# Designing a minibinder against uracil-DNA glycosylase

The target is uracil-DNA glycosylase from Anaerotignum.

Target sequence: MDHLTQLCARLQEAASASPYAEKKLVFGDGCQNPRLMMIGEAPGGDEEKQGRPFVGKAGKNLSAFLETIGLQREEIYISNVVKLRPTKESPKTGKAVNRPPSKDEIAIFLPFLQEEFKVVNPQWIVTLTP

Starting binder: QRRRRRRRELERLVRRLLDRAARGGVDVPAVRARRDEDKRIVIDAIIEMRVDGEIVEFRLTVFPTNDRD

The predicted pose of the binder on its target:
Amino acid sequence: MDHLTQLCARLQEAASASPYAEKKLVFGDGCQNPRLMMIGEAPGGDEEKQGRPFVGKAGKNLSAFLETIGLQREEIYISNVVKLRPTKESPKTGKAVNRPPSKDEIAIFLPFLQEEFKVVNPQWIVTLTP
Amino acid sequence: QRRRRRRRELERLVRRLLDRAARGGVDVPAVRARRDEDKRIVIDAIIEMRVDGEIVEFRLTVFPTNDRD
Repeated sequence: MDHLTQLCARLQEAASASPYAEKKLVFGDGCQNPRLMMIGEAPGGDEEKQGRPFVGKAGKNLSAFLETIGLQREEIYISNVVKLRPTKESPKTGKAVNRPPSKDEIAIFLPFLQEEFKVVNPQWIVTLTP
Repeated sequence: QRRRRRRRELERLVRRLLDRAARGGVDVPAVRARRDEDKRIVIDAIIEMRVDGEIVEFRLTVFPTNDRD
């Protein structure tokens, strides 16, 4: 079992023991030892549904950026700081909408992100901030 | 002195990557270098590009990895 698989298993166990036990986790994916590791804030609805990072609108934008700089998605590793979809109730519609992750959510996931950096071993880290 | 040379090399590498993006039709309105709390060199950039007829803004923070975090 490789280190990334072990790390993901530990994260799943930690999340299952937290208030977020019912949330679906979206783990990072991509190649090992990449030139770039791209790190977003949190998965959205499409990412939660598909179980992959950056597959919704943000993923389309990322693919366009990568094409512009001459990289393919398979050449990088993509992840998020928080690996579950943070939601809130829209005050206008009552429907679930995305929100920024909370400090508690970040605190749960940040130690695993730090280990993820070491296991993936990128040359460069790019974080995306809204 | 090695940290200064490493900083300049990092800045050049990041500029070359962003210059490649600019030649690909994206706009880069801001790029700056700073140091974080661990005195690690960090590059902040803003990139604007068109995706499916919309202008999309990417706010990036770029930093290298090394043996010591």

All structures and binding outcomes here are computed rather than measured.

## Mutant 1: Thr65 to Asn

Thr65 lies in a loop of the starting binder, which has no reliable placement on the target. Does replacing it with Asn weaken or strengthen binding?

Prediction: It greatly strengthens modelled binding, and this mutant becomes the incumbent. Asn65 hydrogen-bonds to the backbone of target Pro122 and pairs backbone to backbone with Gln123. Its amide probably helps anchor the end of binder strand 3.

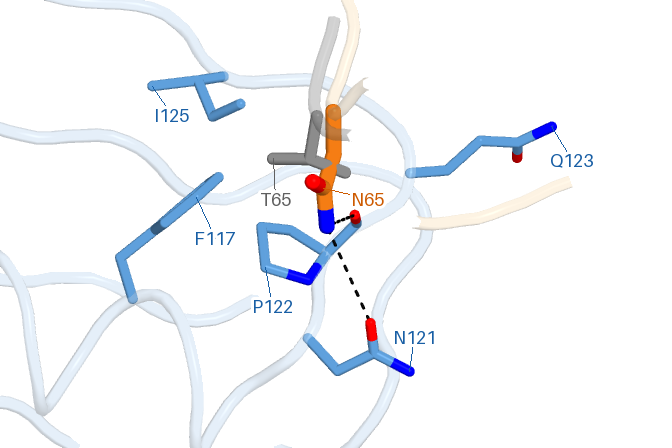
Thr65 to Asn, with the old side chain gray, the new orange, and target residues, including Pro122 and Gln123, blue. The close-ups each come from a single predicted structure, whose polar contacts are dashed; the discussion ignores those that don't recur across predictions.

## Mutant 2: Arg6 to Met, Val62 to Lys, Pro64 to Asn, Arg68 to Lys

On strand 3, Val62 touches target Val126 and Pro64 touches Trp124. Binder loop residue Arg68 hydrogen-bonds to the target backbone at Asn33, Pro34 and Asn121, while helical Arg6 has no lasting partner. Would adopting this mutant improve the design?

Prediction: No, a large setback is expected, with no dependable binding arrangement. Putting charged Lys62 against a hydrophobic valine is a plausible cause, though it is not isolated.

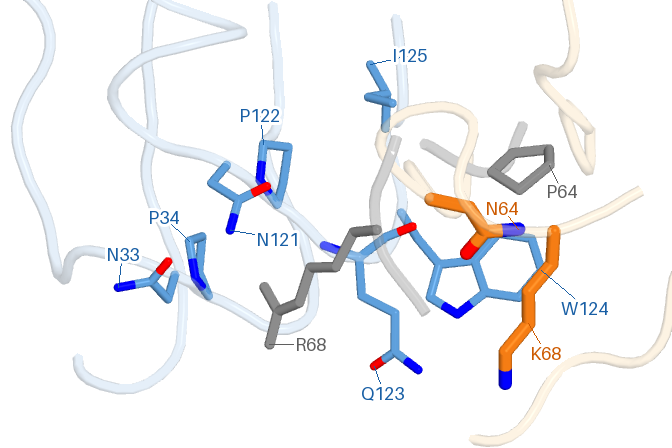
Arg68 to Lys and Pro64 to Asn, overlaid on the earlier pose near target Asn121 and Trp124.

## Mutant 3: Arg16 to Phe, Leu17 to Asn, Arg20 to Lys, Thr61 to Ile

In the binder's helix, Arg16 makes no stable contact, Leu17 rests on target Ile69, and Arg20 grazes Thr68 and Gly70. Strand residue Thr61 pairs with the backbone of target Thr127. Would this mutant be preferred over the incumbent?

Prediction: No, the incumbent is predicted to bind far better. Asn17 still meets Ile69 and Ile61 keeps the pairing, while binder Phe58 shifts from target Asn61 to Leu128. Polar Asn17 may suit its hydrophobic neighbor poorly, but the contacts offer no clear explanation.

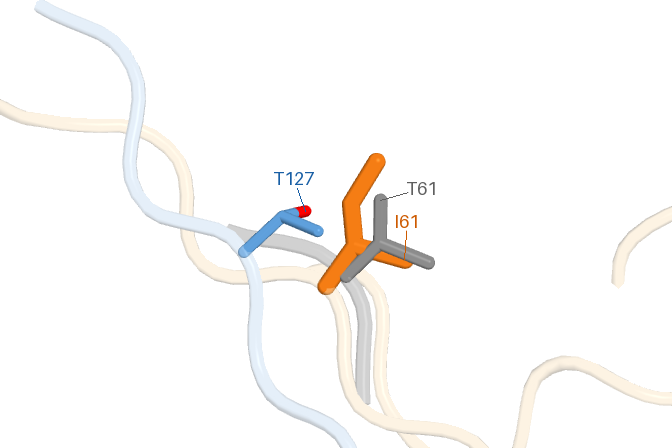
Thr61 to Ile beside target Thr127.

## Mutant 4: Arg6 to Lys, Glu9 to Arg, Leu60 to Lys, Pro64 to Met

Leu60, on strand 3, nestles against target Phe65, Val126 and Leu128. Binder Pro64 touches target Trp124, Glu9 brushes it, and Arg6 has no regular contact. What do these replacements do to the strength of the complex?

Prediction: They sharply weaken the computed complex, leaving its arrangement uncertain. The cost of burying charged Lys60 in a hydrophobic patch is the likeliest reason.

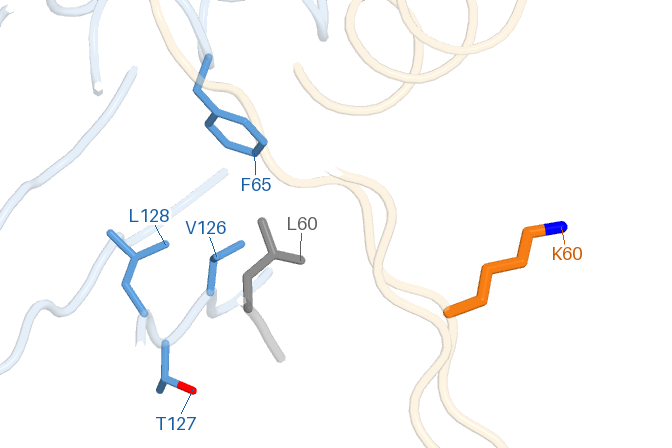
Leu60 to Lys, overlaid on the earlier pose near target Phe65, Val126 and Leu128.

## Mutant 5: Phe63 to Ala, Asp67 to Tyr

Strand residue Phe63 pairs with the backbone of target Ile125 and leans on Ile125 and Thr127. Asp67, in the following loop, has no consistent partner. Do the replacements weaken or strengthen binding?

Prediction: They greatly strengthen predicted binding, and both are kept. Ala63 preserves the pairing, and Tyr67 lies against target Gln114, Phe117 and Lys118. Binder Asn65 gains a hydrogen bond to the Phe117 backbone, while Arg68 releases target Asn33 and Pro34. The new ring covering a target helix may explain the gain, but neither replacement is tested alone.

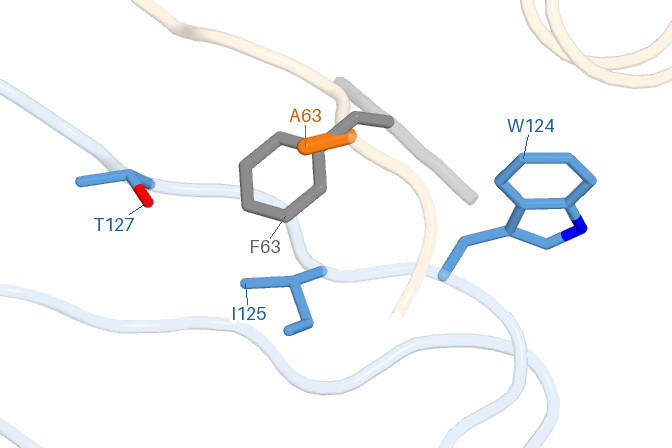
Phe63 to Ala near target Ile125 and Thr127.

## Mutant 6: Asp52 to Leu, Ala63 to Ile

Loop residue Asp52 forms a salt bridge with target Lys60, and Ala63 pairs with target Ile125. Would switching to this mutant be an improvement?

Prediction: No, it is a major computed setback. Leu52 loses touch with Lys60. Ile63 keeps its pairing, but binder Arg59 loses a hydrogen bond to target Thr129. Removing negative charge near Lys60 may hurt, as may branching at position 63.

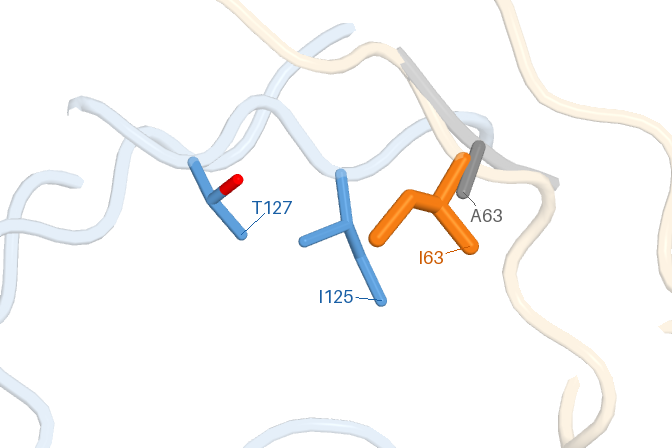
Ala63 to Ile near target Ile125 and Thr127.

## Mutant 7: Leu13 to Tyr, Leu17 to Met

These helix leucines touch target Trp124 and Ile69, respectively. Would the mutant be favored over the incumbent?

Prediction: Yes, it is expected to bind better and becomes the incumbent. Tyr13 reaches target Arg35 and Leu36 as well as Trp124, and Met17 stays on Ile69. Broader packing may outweigh a hydrogen bond lost between binder Arg59 and target Thr129, though either replacement could be responsible.

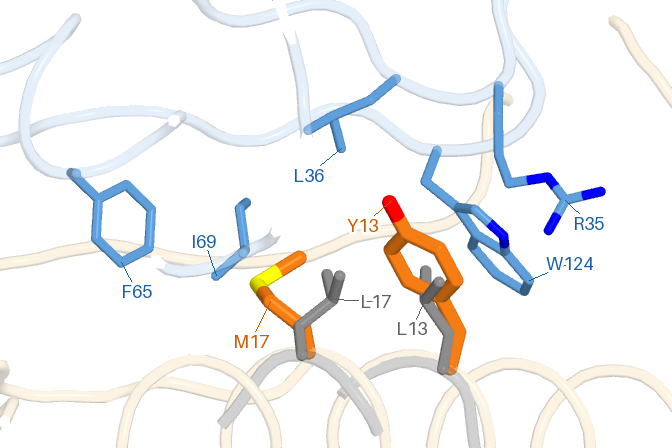
Leu13 to Tyr and Leu17 to Met near target Arg35, Leu36, Ile69 and Trp124.

## Mutant 8: Arg59 to His, Thr61 to Ser

These strand 3 residues pair with the backbones of target Thr129 and Thr127. How does replacing them affect the strength of the complex?

Prediction: Nothing notable changes in the model, so the incumbent stays. Both pairings survive, and His59 adds packing against Thr129. Main-chain bonds presumably depend little on these particular side chains.

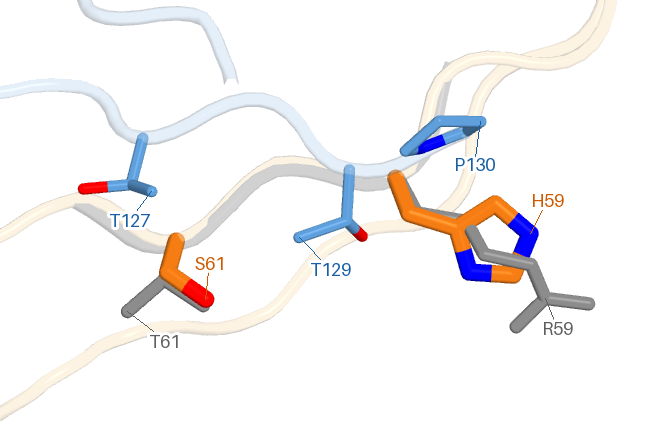
Arg59 to His and Thr61 to Ser beside target Thr127 and Thr129.

## Mutant 9: Met49 to Ser, Val56 to Leu

Met49, on strand 2, covers target Ala64 and Phe65. Val56, on strand 3, meets target Asn61. Do these replacements weaken or strengthen binding?

Prediction: They greatly weaken modelled binding. Leu56 still meets Asn61, but Ser49 has no lasting contact. Binder Val51 leaves target Ala64, and binder Phe58 trades Asn61 and Leu62 for Leu128. Small, polar serine probably leaves this target helix poorly covered, although Leu56 may contribute.

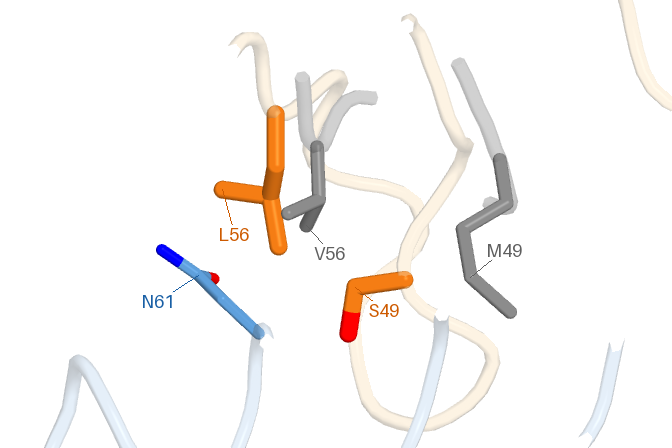
Met49 to Ser and Val56 to Leu near target Asn61, with the old binder overlaid on the new pose.

## Mutant 10: Arg20 to Lys, Arg59 to His, Pro64 to Arg, Arg68 to Asn

Binder Arg20, Arg59 and Pro64 contact target Ile69, Thr129 and Trp124, respectively. Arg68 lies along target Asn121 to Gln123, bonding to the Asn121 backbone. Would exchanging the incumbent for this mutant improve the design?

Prediction: Yes, an improvement is predicted, and all four replacements carry forward. The first three keep their partners. Asn68 hydrogen-bonds to target Asn121 and the backbone of Lys118, which it also packs against. Binder Tyr67 gives up Lys118, and Tyr13 loses Arg35. The shorter amide may fit this helix end better, but its effect is not isolated.

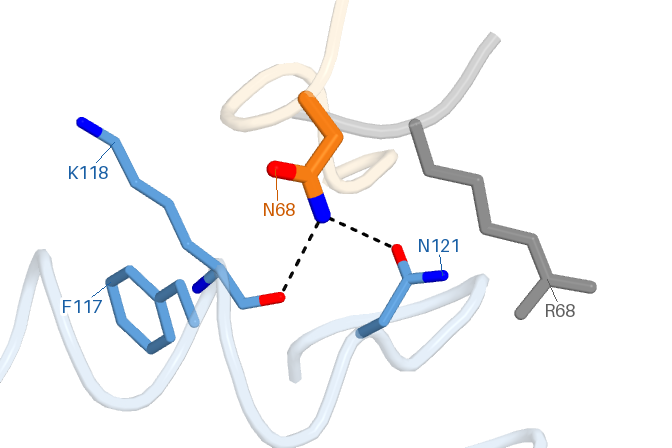
Arg68 to Asn near target Lys118 and Asn121, with the old binder overlaid on the new pose.

## Mutant 11: Glu9 to Ala, Thr61 to Ser

Helical Glu9 now rests against target Trp124, and Thr61 pairs with target Thr127. Would this mutant be preferred?

Prediction: No, neither design is expected to bind better, and the incumbent remains. Ser61 keeps the pairing. Ala9 only skims Trp124, suggesting that packing from this position adds little.

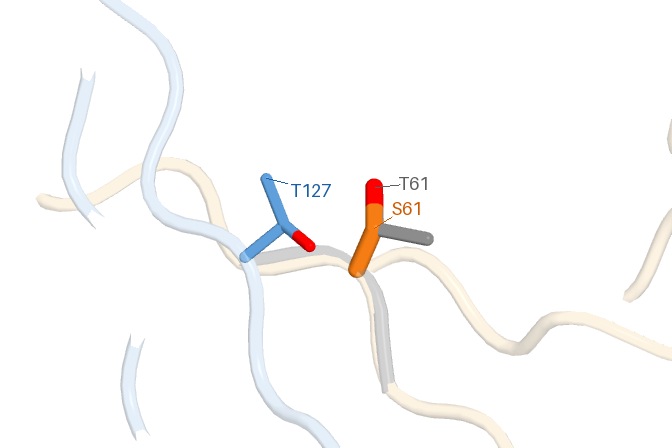
Thr61 to Ser beside target Thr127.

## Mutant 12: Leu10 to Phe, Ala21 to Gln

In the helix, Leu10 touches target Trp124, while Ala21 lightly brushes target Phe65, Thr68 and Ile69. What do the larger side chains do to the complex?

Prediction: They weaken the modelled complex substantially. Phe10 retains Trp124, but Gln21 finds no stable partner. Binder Lys20 leaves Ile69, and Asn65 loses its bond to target Phe117. Extra bulk at either position may displace the helix.

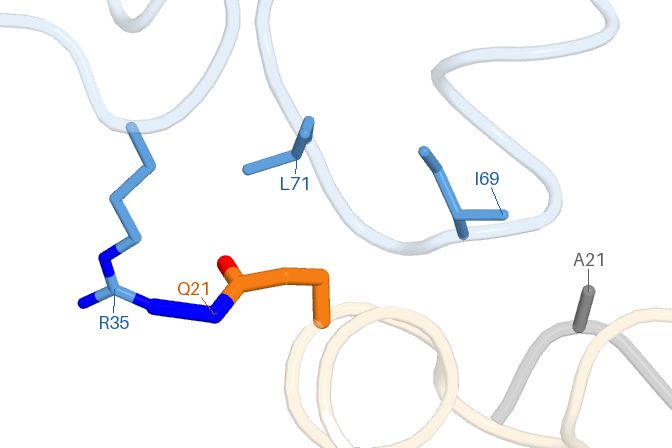
Ala21 to Gln near target Arg35, Ile69 and Leu71, with the old binder overlaid on the new pose.

## Mutant 13: Thr61 to Ser

Thr61 meets target Thr127 through its backbone. Does Ser alone weaken or strengthen binding?

Prediction: Neither; computed binding holds steady, and Thr61 is retained. Ser61 makes the same pairing, so threonine's methyl group appears dispensable.

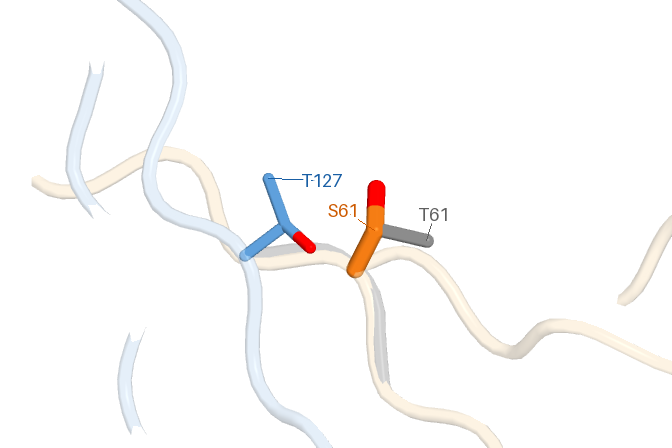
Thr61 to Ser opposite target Thr127.

## Mutant 14: Glu9 to Trp, Val56 to Ile, His59 to Glu, Leu60 to Val

Binder Glu9, Val56 and His59 contact target Trp124, Asn61 and Thr129, respectively. Leu60 sits among target Phe65, Val126 and Leu128. Would adopting this mutant be an improvement?

Prediction: No, a large setback is predicted, and the binder cannot be placed reliably. Val60 may be too short for its patch, or Trp9 too bulky, but no contacts are available to decide.

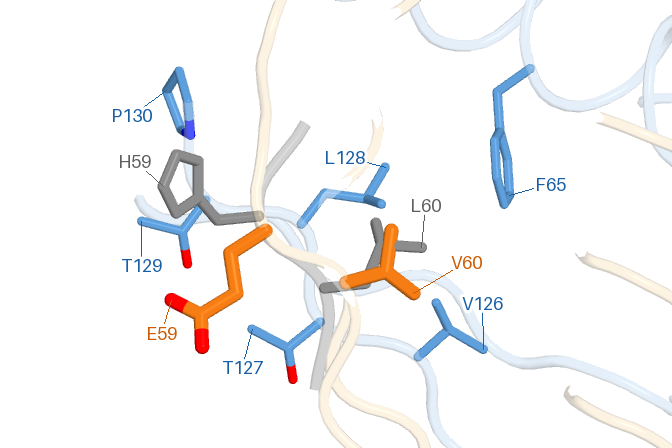
Leu60 to Val and His59 to Glu near target Phe65, Val126, Leu128 and Thr129.

## Mutant 15: Gln1 to Ser, Val51 to Ile

Terminal Gln1 has no persistent contact, while Val51 on strand 2 touches target Ala64. Would this mutant be chosen over the incumbent?

Prediction: No, their predicted binding is similar. Ser1 remains unengaged, and Ile51 reaches target Asn61 as well as Ala64. The extra carbon seems to fit without helping.

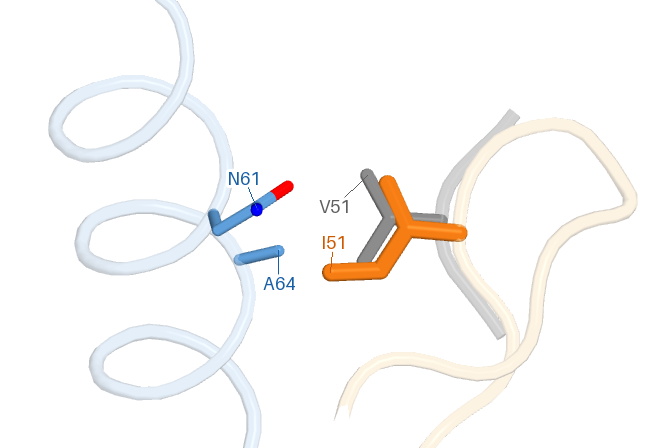
Val51 to Ile near target Asn61 and Ala64.

## Mutant 16: Tyr13 to Phe, Met49 to Leu, Asp52 to Glu, Ala63 to Phe

Tyr13 touches target Trp124, and Met49 covers target Ala64 and Phe65. Asp52 bridges to target Lys60, and Ala63 pairs with target Ile125. What do these replacements do to the strength of the complex?

Prediction: Nothing notable is expected, so the incumbent stands. Phe13 and Leu49 preserve the packing, Glu52 only grazes Lys60, and Phe63 adds packing on target Phe117 and Ile125. Gains and losses may cancel, but neither the salt bridge nor a small residue at 63 looks essential.

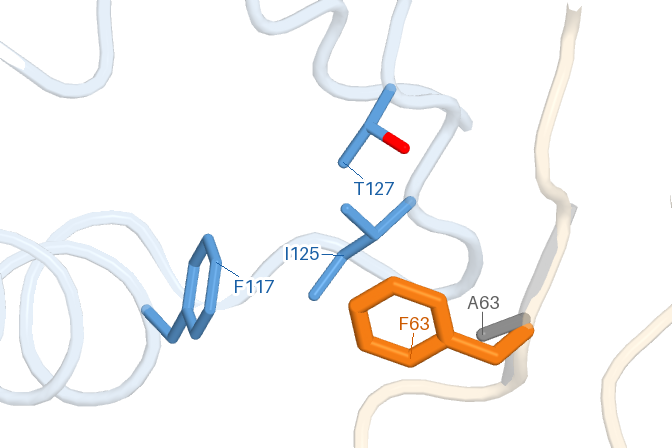
Ala63 to Phe near target Phe117, Ile125 and Thr127.

## What the target wants from a binder

Mutant 10 is the best design overall, predicted to bind far better than the start. It carries Tyr13, Met17, Lys20, His59, Ala63, Arg64, Asn65, Tyr67 and Asn68.

Final binder: QRRRRRRRELERYVRRMLDKAARGGVDVPAVRARRDEDKRIVIDAIIEMRVDGEIVEFHLTVARNNYND

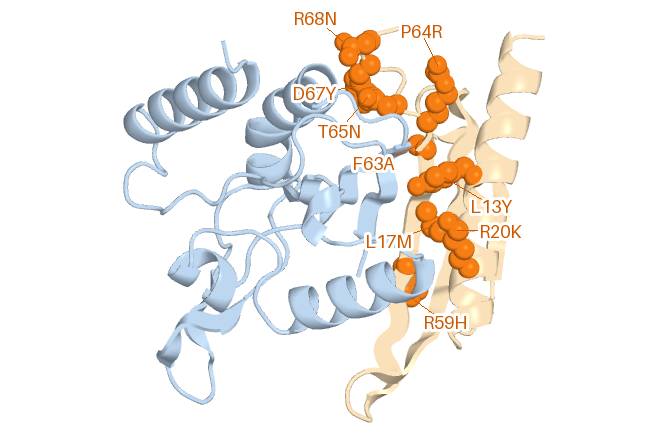
The final complex, with the target pale blue, the binder pale orange and side chains that differ from the start as orange spheres.

The predictions favor a binder strand whose positions 59, 61 and 63 pair with the backbones of target Thr129, Thr127 and Ile125. Those side chains have some freedom, while the intervening Leu60 and Val62 appear best kept hydrophobic. In the following loop, Asn65 is the only replacement shown to help on its own. Aromatic Tyr67 and hydrogen-bonding Asn68 belong to favorable combinations.

Around that strand, the models favor nonpolar cover for the target helix spanning Asn61 to Ile69, supplied by binder positions 17, 47, 49, 51, 56 and 58. They also favor Leu10 and an aromatic residue at 13 against target Trp124. Acidic binder residues 52 and 54 complement target Lys60 and Lys57.

The changes to avoid are inferred from combined replacements: lysine at binder position 60 or 62, a shorter side chain at 60, small polar residues at 17 or 49, loss of the acid at 52, and added bulk at 10 or 21.